# Substitutions in an antibody Fv against a ferric uptake regulation protein

The target is the ferric uptake regulation protein from Verrucomicrobiota.

Target sequence: MDQSEQKFDVAITSLKKERYRITEPRKALLRLLIDSEKPLSAEEAHEALGASDYDLVTVYRNLETFESAGIATRIPTESGKSLYELNAEEHHHHHIICRKCHKAERLDHCEIEKLEKLASKLGFTEVTHVLELYGLCDNCR

Starting Fv, numbered sequentially along each chain: VH: QITLKESGPTLVKPTQTLTLTCTFSGFSVSTPFIRASWIRQPPGKALEWLALISWSGLKENNPSLKSRLTVTKDTSKNQVVLTMTNMDPVDTATYYCARNRRYSGFEYWGQGTLVTVSS VL: DIQMTQSPSSLSTSVGDRVTITCRASQGISKYLAWYQQKPGKAPKLLIYEASSLQSGVASRFSGSGSGTDFTFTISSLQPEDVATYFCQQSSSSTRTFGQGTKLEIK

Backbone model:
Amino acid sequence: MDQSEQKFDVAITSLKKERYRITEPRKALLRLLIDSEKPLSAEEAHEALGASDYDLVTVYRNLETFESAGIATRIPTESGKSLYELNAEEHHHHHIICRKCHKAERLDHCEIEKLEKLASKLGFTEVTHVLELYGLCDNCR
Amino acid sequence: QITLKESGPTLVKPTQTLTLTCTFSGFSVSTPFIRASWIRQPPGKALEWLALISWSGLKENNPSLKSRLTVTKDTSKNQVVLTMTNMDPVDTATYYCARNRRYSGFEYWGQGTLVTVSS
Amino acid sequence: DIQMTQSPSSLSTSVGDRVTITCRASQGISKYLAWYQQKPGKAPKLLIYEASSLQSGVASRFSGSGSGTDFTFTISSLQPEDVATYFCQQSSSSTRTFGQGTKLEIK
Repeated sequence: MDQSEQKFDVAITSLKKERYRITEPRKALLRLLIDSEKPLSAEEAHEALGASDYDLVTVYRNLETFESAGIATRIPTESGKSLYELNAEEHHHHHIICRKCHKAERLDHCEIEKLEKLASKLGFTEVTHVLELYGLCDNCR
Repeated sequence: QITLKESGPTLVKPTQTLTLTCTFSGFSVSTPFIRASWIRQPPGKALEWLALISWSGLKENNPSLKSRLTVTKDTSKNQVVLTMTNMDPVDTATYYCARNRRYSGFEYWGQGTLVTVSS
Repeated sequence: DIQMTQSPSSLSTSVGDRVTITCRASQGISKYLAWYQQKPGKAPKLLIYEASSLQSGVASRFSGSGSGTDFTFTISSLQPEDVATYFCQQSSSSTRTFGQGTKLEIK
């Protein structure tokens, strides 16, 4: 079973465990999130699914359902719109996200480790952090 | 039987626009999770990924070529089309279409088509 | 872009020998690396995906290992039909990149 199909099955299982119905709009949106290389807004997801086939309110509702079920993460933005991406099984991930096109690249964790080491030198333990970066990619500047 | 076939011109003059078509057999371009990519290989050199379009219509372009590339999908013809503007002799290469899924390698390739850019 | 550096650039060895090719990424790519075989005049053929998973229909003498930045491709016992150029390719970032290739020949 390829990784995309495996992620789909895991997410479906999570929705069933939380007692959500498995509807075609939810399956379509889930497949889209699994396939996307970047976080998506509700509007971007709606357009990609086919705006004539799915209404935007349903897309918003299903994204909120995915967040509540723990299968998607909501990423707030400076504009006030939220982006959504499928949860990773790994430890937390940090991104640099384009403000215009939402292209996302993962950040190398070694710089975060340096900051955590500095906090330890200052006498702090059990350090945690929250980090997402925003900017403009070379296609959008 | 899954096959991909590239078609289009084999000779293009500098500054012209190249249009290549990839025709898919044995599966639909709308099959969930399937991605179609364009990849080129200059003679004797490394492969270079150009662009992709997914079953859902999501697109990605190589940023080094971003303004020159357009990729589109025609589900009724089961085809993916690459358009590349302002061709230059350095763009001479064999152009392949290929199929993958997000986390996999390119499991199916067309035979490739050599495109020569010269006066 | 993530740079993929292969070593060696060419290799000449004997039938039955163990062949090892390495690929280094300029930054971490987890396990998102594939290996291809390409014969002259032909399209590449996928051998290994996700660093170590053997593609369906590929002989078991081919294997891959590694994660992060350092990856290894191995042919356990070289066969005459394995003469080809071998490439690695990463799919961790949105821009896919390939190694420059390793040309494998038989003495």

All structures and binding outcomes here are computer predictions, not measurements.

## Trial 1: VH Tyr103 to Arg, VL Ser53 to Thr

VH Tyr103, in CDR-H3, rests against target Gln3 and Lys7, while VL Ser53, in CDR-L2, makes no lasting contact. The variant is expected to be a weaker binder, so the start remains the parent sequence. Its placement on the target is uncertain. Arginine might be repelled by target Lys7, but neither substitution is isolated.

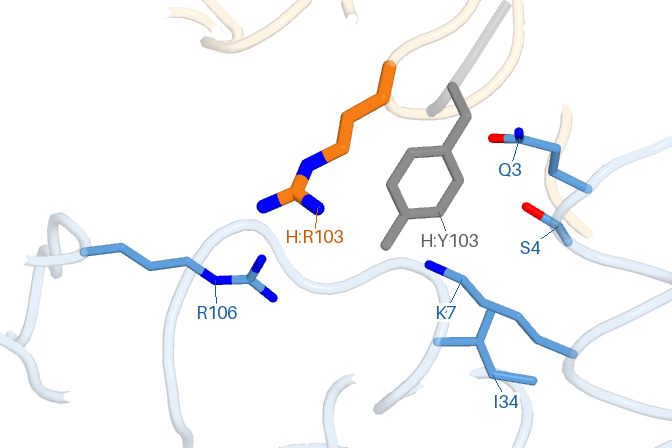
VH Tyr103 to Arg, with the old side chain gray, the new one orange, and target Gln3, Ser4, Lys7, Ile34 and Arg106 blue. Only one of the repeated predictions is pictured each time, with dashes for its possible hydrogen bonds; the text goes by what most predictions agree on, which may be fewer bonds.

## Trial 2: VH Phe33 to Leu

VH Phe33, in CDR-H1, lies against target Ser4, Glu5, Arg31 and Ile34, all in helices. A much weaker binder is expected, and leucine is dropped. No reliable binding arrangement emerges, perhaps because a smaller, branched side chain cannot cover this patch as a flat ring does.

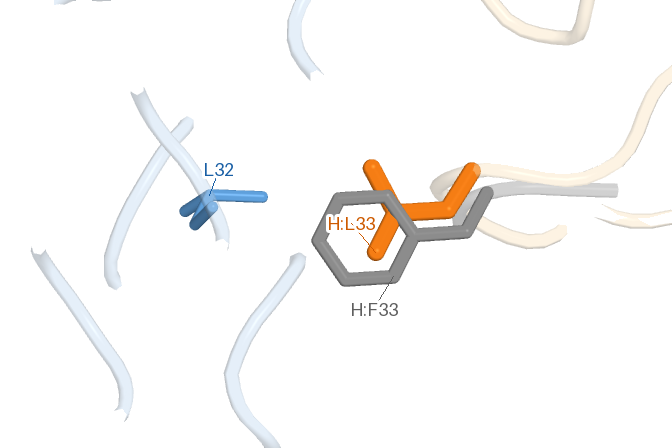
VH Phe33 to Leu, with target Leu32 and the old binder overlaid on the new pose.

## Trial 3: VH Phe33 to Trp, VL Ser94 to Thr

VH Phe33 covers the helical patch, while VL Ser94, in CDR-L3, grazes target Glu37, Lys103 and Glu105. This design is expected to be a stronger binder and becomes the parent sequence.

Tryptophan keeps the old contacts, reaches target Phe8 and hydrogen-bonds to target Glu5. Its larger ring system carries an NH donor that phenylalanine lacks. Threonine forms hydrogen bonds with target Glu37, so either substitution could contribute.

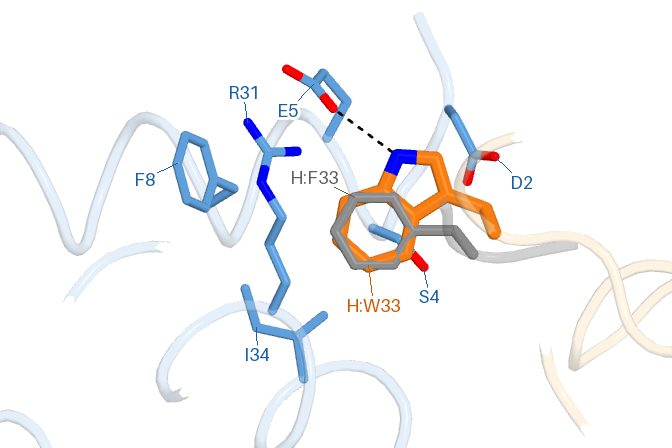
VH Phe33 to Trp, with target Asp2, Ser4, Glu5, Phe8, Arg31 and Ile34.

## Trial 4: VH Glu60 to Tyr

VH Glu60, in CDR-H2, forms a salt bridge with target Lys38. The variant is expected to be a much stronger binder and is carried forward.

Tyrosine lies along target Glu37 and Lys38, hydrogen-bonding to Ser36 and the Glu37 backbone in the same loop. Packing and hydrogen bonds together probably outweigh the salt bridge, and removing a negative charge near target Glu37 may also help.

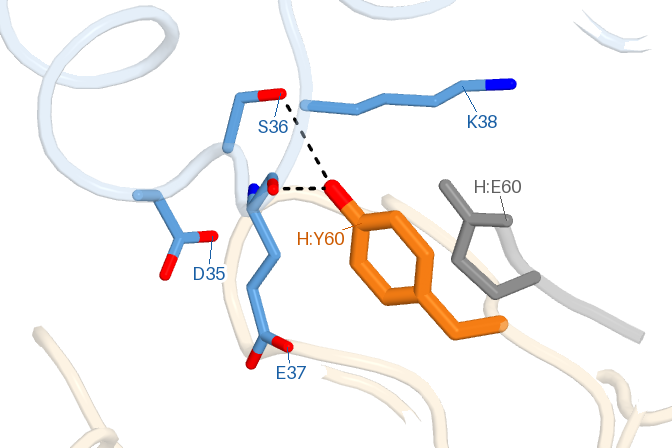
VH Glu60 to Tyr, with target Asp35, Ser36, Glu37 and Lys38.

## Trial 5: VH Trp33 to Phe, Trp55 to His, Tyr103 to Gly and Glu107 to Asp

VH Trp33 bonds to target Glu5, VH Trp55 in CDR-H2 leans on target Arg31 and Asp35, and VH Tyr103 meets target Gln3. VH Glu107, in CDR-H3, has no steady partner. A much weaker binder is expected, and the parent sequence stays. The complex cannot be modelled with confidence, but shrinking three aromatic side chains plausibly removes too much packing surface.

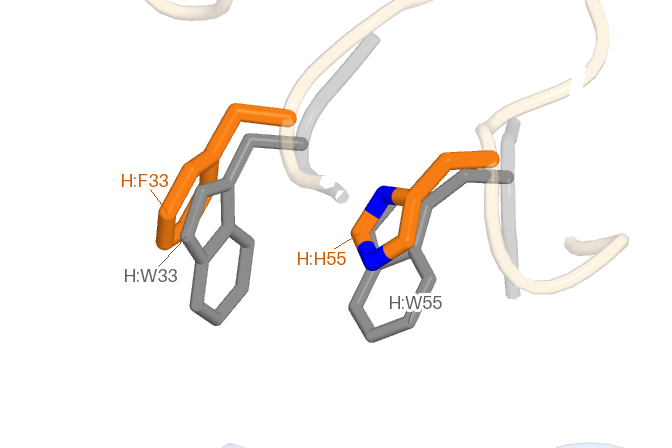
VH Trp33 to Phe and Trp55 to His, with the old binder overlaid on the new pose and no target residue near enough to draw.

## Trial 6: VH Trp33 to Phe

VH Trp33 touches target Ser4, Arg31 and Ile34 and hydrogen-bonds to target Glu5. The reverted design is expected to be a weaker binder, so tryptophan stays. Phenylalanine occupies the same patch without the hydrogen bond. This isolates a benefit of tryptophan, probably from its NH and broader surface.

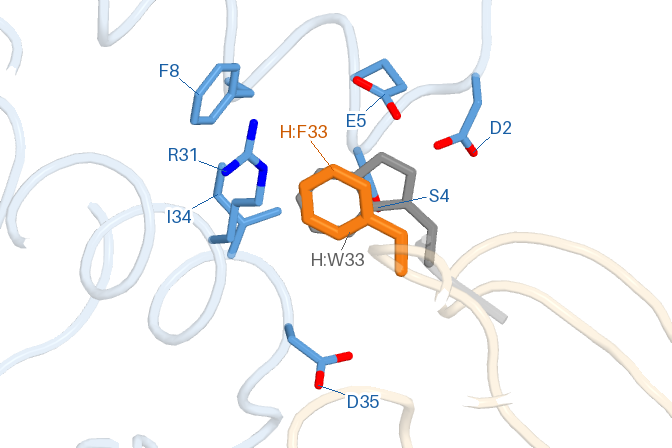
VH Trp33 to Phe, with target residues including Ser4, Glu5, Arg31 and Ile34.

## Trial 7: VH Trp33 to Phe and Tyr103 to Arg

VH Trp33 sits on the helical patch and VH Tyr103 on target Gln3. The pair is expected to give a much weaker binder and is discarded. There is no dependable structure to interpret, but the larger loss than in trial 6 suggests that arginine adds a cost in this background.

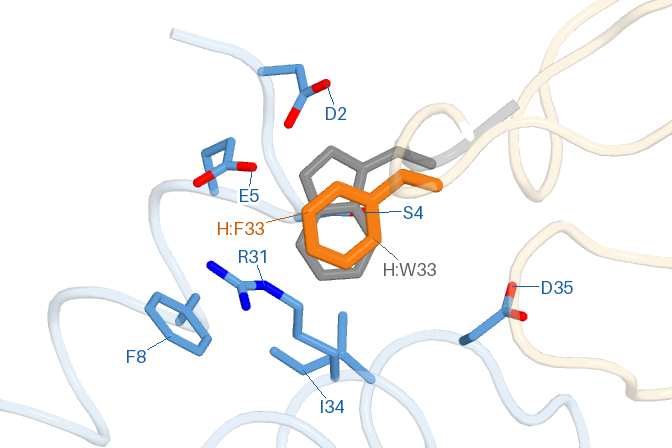
VH Trp33 to Phe, with target residues including Glu5, Phe8, Arg31 and Ile34.

## Trial 8: VH Trp55 to His and Tyr103 to Arg

VH Trp55 contacts target Arg31 and Asp35, and VH Tyr103 contacts target Gln3. A weaker binder is expected, leaving the parent sequence unchanged. Histidine retains only target Arg31, arginine finds no stable partner, and VH Arg102 loses its hydrogen bond to the target Ser36 backbone. New packing elsewhere in CDR-H2 apparently fails to compensate.

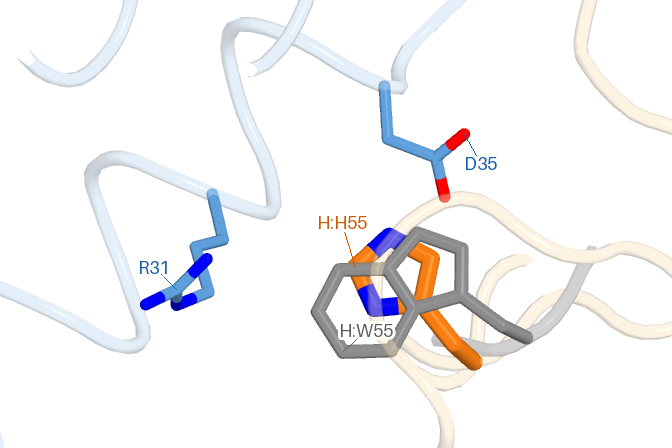
VH Trp55 to His, with target Arg31 and Asp35.

## Trial 9: VH Trp33 to Phe and Trp55 to His

Both tryptophans touch target Arg31, among other residues. The variant is expected to be a weaker binder and is set aside. Phenylalanine covers the helical patch, while histidine touches only target Asp35. The missing hydrogen bond to target Glu5 could account for the loss, as in trial 6, leaving histidine's effect unclear.

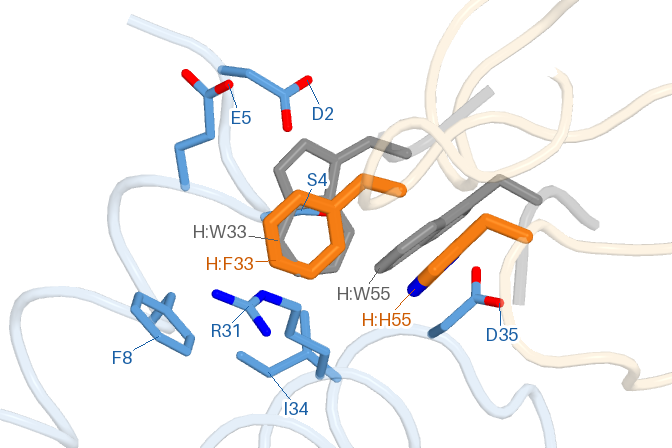
VH Trp33 to Phe and Trp55 to His, with target residues including Glu5, Phe8, Arg31 and Asp35.

## Trial 10: VL Ser93 to Asp

VL Ser93, in CDR-L3, has no consistent target contact. Binding is expected to be about the same, and serine stays. Aspartate only brushes target Glu37, so it seems to add little.

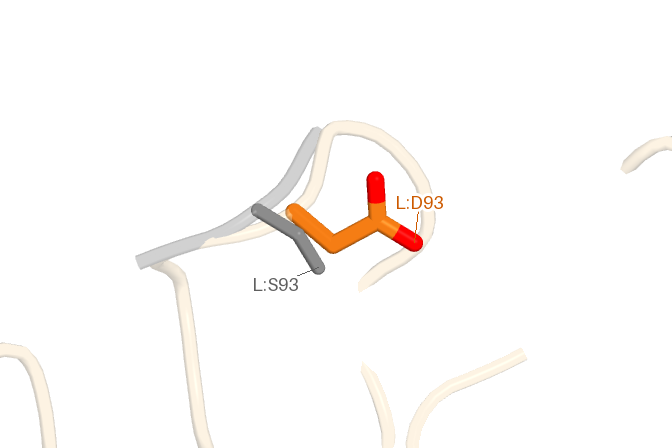
VL Ser93 to Asp, with no target residue near enough to draw.

## Trial 11: VH Trp55 to His and Tyr103 to Arg, VL Ser92 to Gly and Ser93 to Asp

VH Trp55 rests on target Arg31 and Asp35, and VH Tyr103 on target Gln3. Neither CDR-L3 serine steadily engages the target. This combination is expected to be a stronger binder and becomes the parent sequence.

VH His55 touches target Asp35, VH Arg103 lies against target Glu37 and bonds to its backbone, and VL Asp93 forms a salt bridge with target Lys103. The VH pair is unfavorable in trial 8 and the aspartate neutral in trial 10, so the substitutions appear to depend on one another. VL Gly92 makes no steady contact and might let the loop adjust, but it is never tested alone.

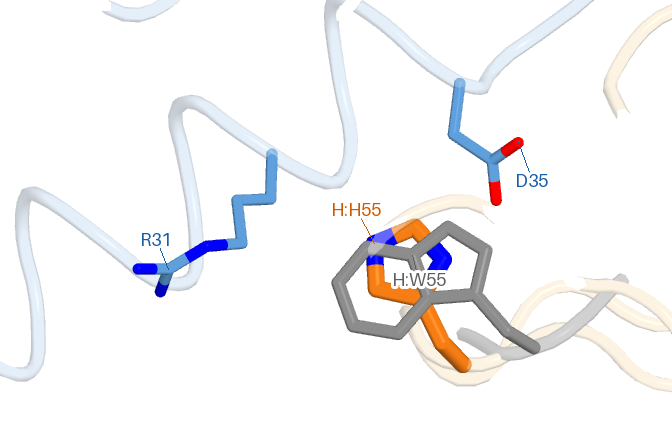
VH Trp55 to His, shown with target Arg31 and Asp35.

## Trial 12: VH Trp33 to Phe and His55 to Trp, VL Asp93 to Ser and Thr94 to Ser

VH Trp33 covers the helical patch, VH His55 meets target Asp35, VL Asp93 pairs with target Lys103, and VL Thr94 skims target Glu37 and Lys38. Reverting all four is expected to give a much weaker binder, so none is adopted.

The hydrogen bond to target Glu5, the contact with target Phe8 and the salt bridge disappear, while VH Trp55 returns to target Arg31. The losses on both chains probably add up.

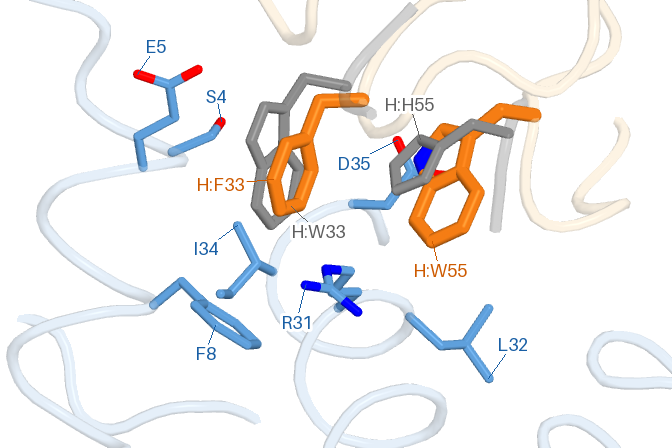
VH Trp33 to Phe and His55 to Trp, with target residues including Glu5, Phe8, Arg31 and Asp35.

## Trial 13: VH His55 to Trp and Tyr60 to Glu, VL Asp93 to Ser and Thr94 to Ser

VH Tyr60 lies against target Glu37 and bonds to its backbone, and the other three residues start as in trial 12. A weaker binder is expected, and the parent sequence holds.

VH Glu60 regains its salt bridge with target Lys38, but the tyrosine's contacts and the bridge to target Lys103 are gone. The milder loss than in trial 12 suggests that, in this background, keeping VH Trp33 matters more than keeping VH Tyr60.

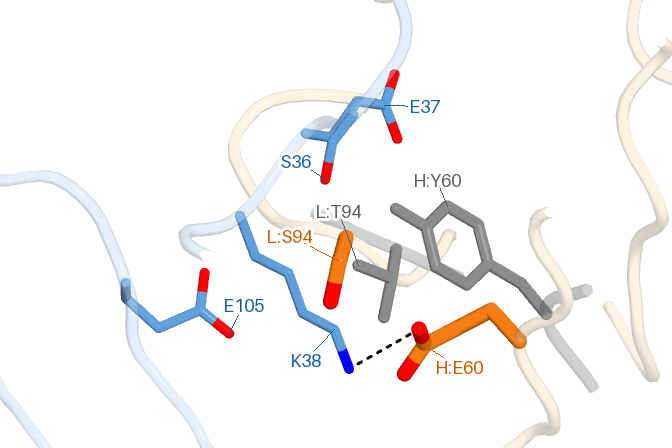
VH Tyr60 to Glu and VL Thr94 to Ser, with target Ser36, Glu37, Lys38 and Glu105.

## Trial 14: VH Gly57 to Pro and Leu58 to Ile

In CDR-H2, VH Gly57 just reaches target Ala48, and VH Leu58 sits against target Leu32, Asp35 and Ser36. The variant is expected to bind about equally well and is not kept. Isoleucine preserves leucine's contacts, and proline meets target Ala48 and Leu49. Contacts lost by VH Ser56 and Arg102 may offset that gain.

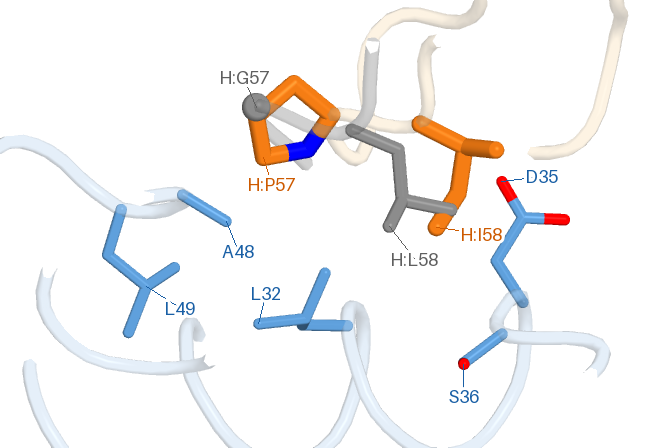
VH Gly57 to Pro and Leu58 to Ile, with target Leu32, Asp35, Ser36, Ala48 and Leu49.

## Trial 15: VH Leu58 to Thr

VH Leu58 presses against target Leu32, Asp35 and Ser36. The threonine variant is expected to be a weaker binder, so leucine stays. Threonine hydrogen-bonds to target Asp35 but gives up the packing. Since isoleucine is tolerated in trial 14, hydrophobic bulk seems to matter here.

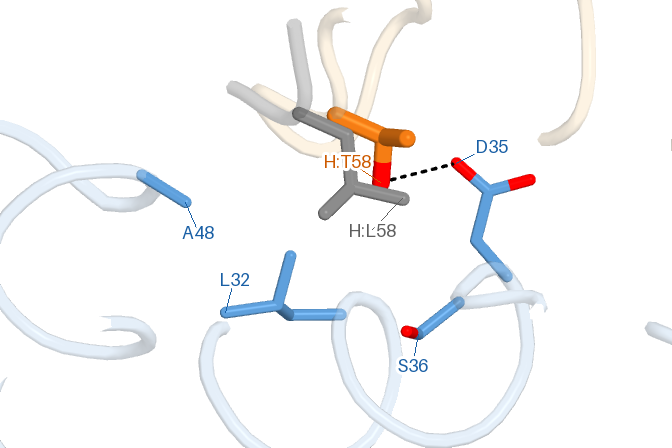
VH Leu58 to Thr, with target Leu32, Asp35, Ser36 and Ala48.

## The final design

The best design comes from trial 11 and is expected to be a much stronger binder than the start, with a confidently modelled interface. It carries VH Trp33, His55, Tyr60 and Arg103, and VL Gly92, Asp93 and Thr94.

Final sequence: VH: QITLKESGPTLVKPTQTLTLTCTFSGFSVSTPWIRASWIRQPPGKALEWLALISHSGLKYNNPSLKSRLTVTKDTSKNQVVLTMTNMDPVDTATYYCARNRRRSGFEYWGQGTLVTVSS VL: DIQMTQSPSSLSTSVGDRVTITCRASQGISKYLAWYQQKPGKAPKLLIYEASSLQSGVASRFSGSGSGTDFTFTISSLQPEDVATYFCQQSGDTTRTFGQGTKLEIK

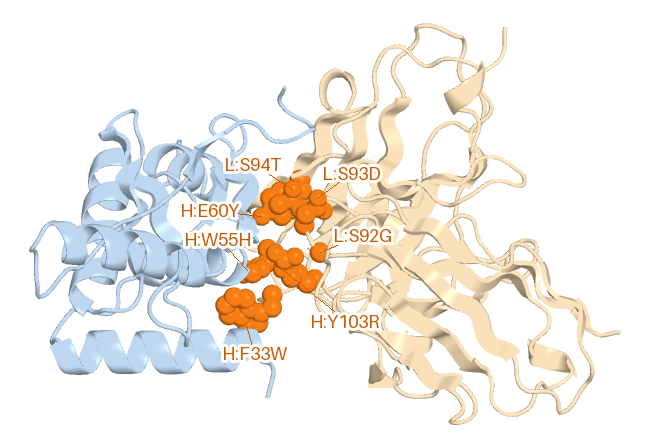
The final complex, with the target pale blue, the binder pale orange and side chains that differ from the start as orange spheres.

## What this target wants from a binder

On the target's helical patch around Glu5, Phe8, Arg31 and Ile34, the predictions favor a large aromatic that donates a hydrogen bond: tryptophan at VH 33. Near target Leu32, they favor a hydrophobic side chain at VH 58.

Along the acidic stretch from target Asp35 to Glu37, they favor tyrosine at VH 60 and positively charged hydrogen-bond donors. VH Arg35 and VL Arg96 supply salt bridges and VH Arg102 holds the backbone, though none of these arginines is varied. VH His55, VH Arg103, VL Gly92 and VL Asp93, which reaches target Lys103, are favored as a set.

The predictions argue against shrinking VH 33, putting a small polar residue at VH 58, restoring the acid at VH 60, or introducing VH Arg103 without the rest of its set.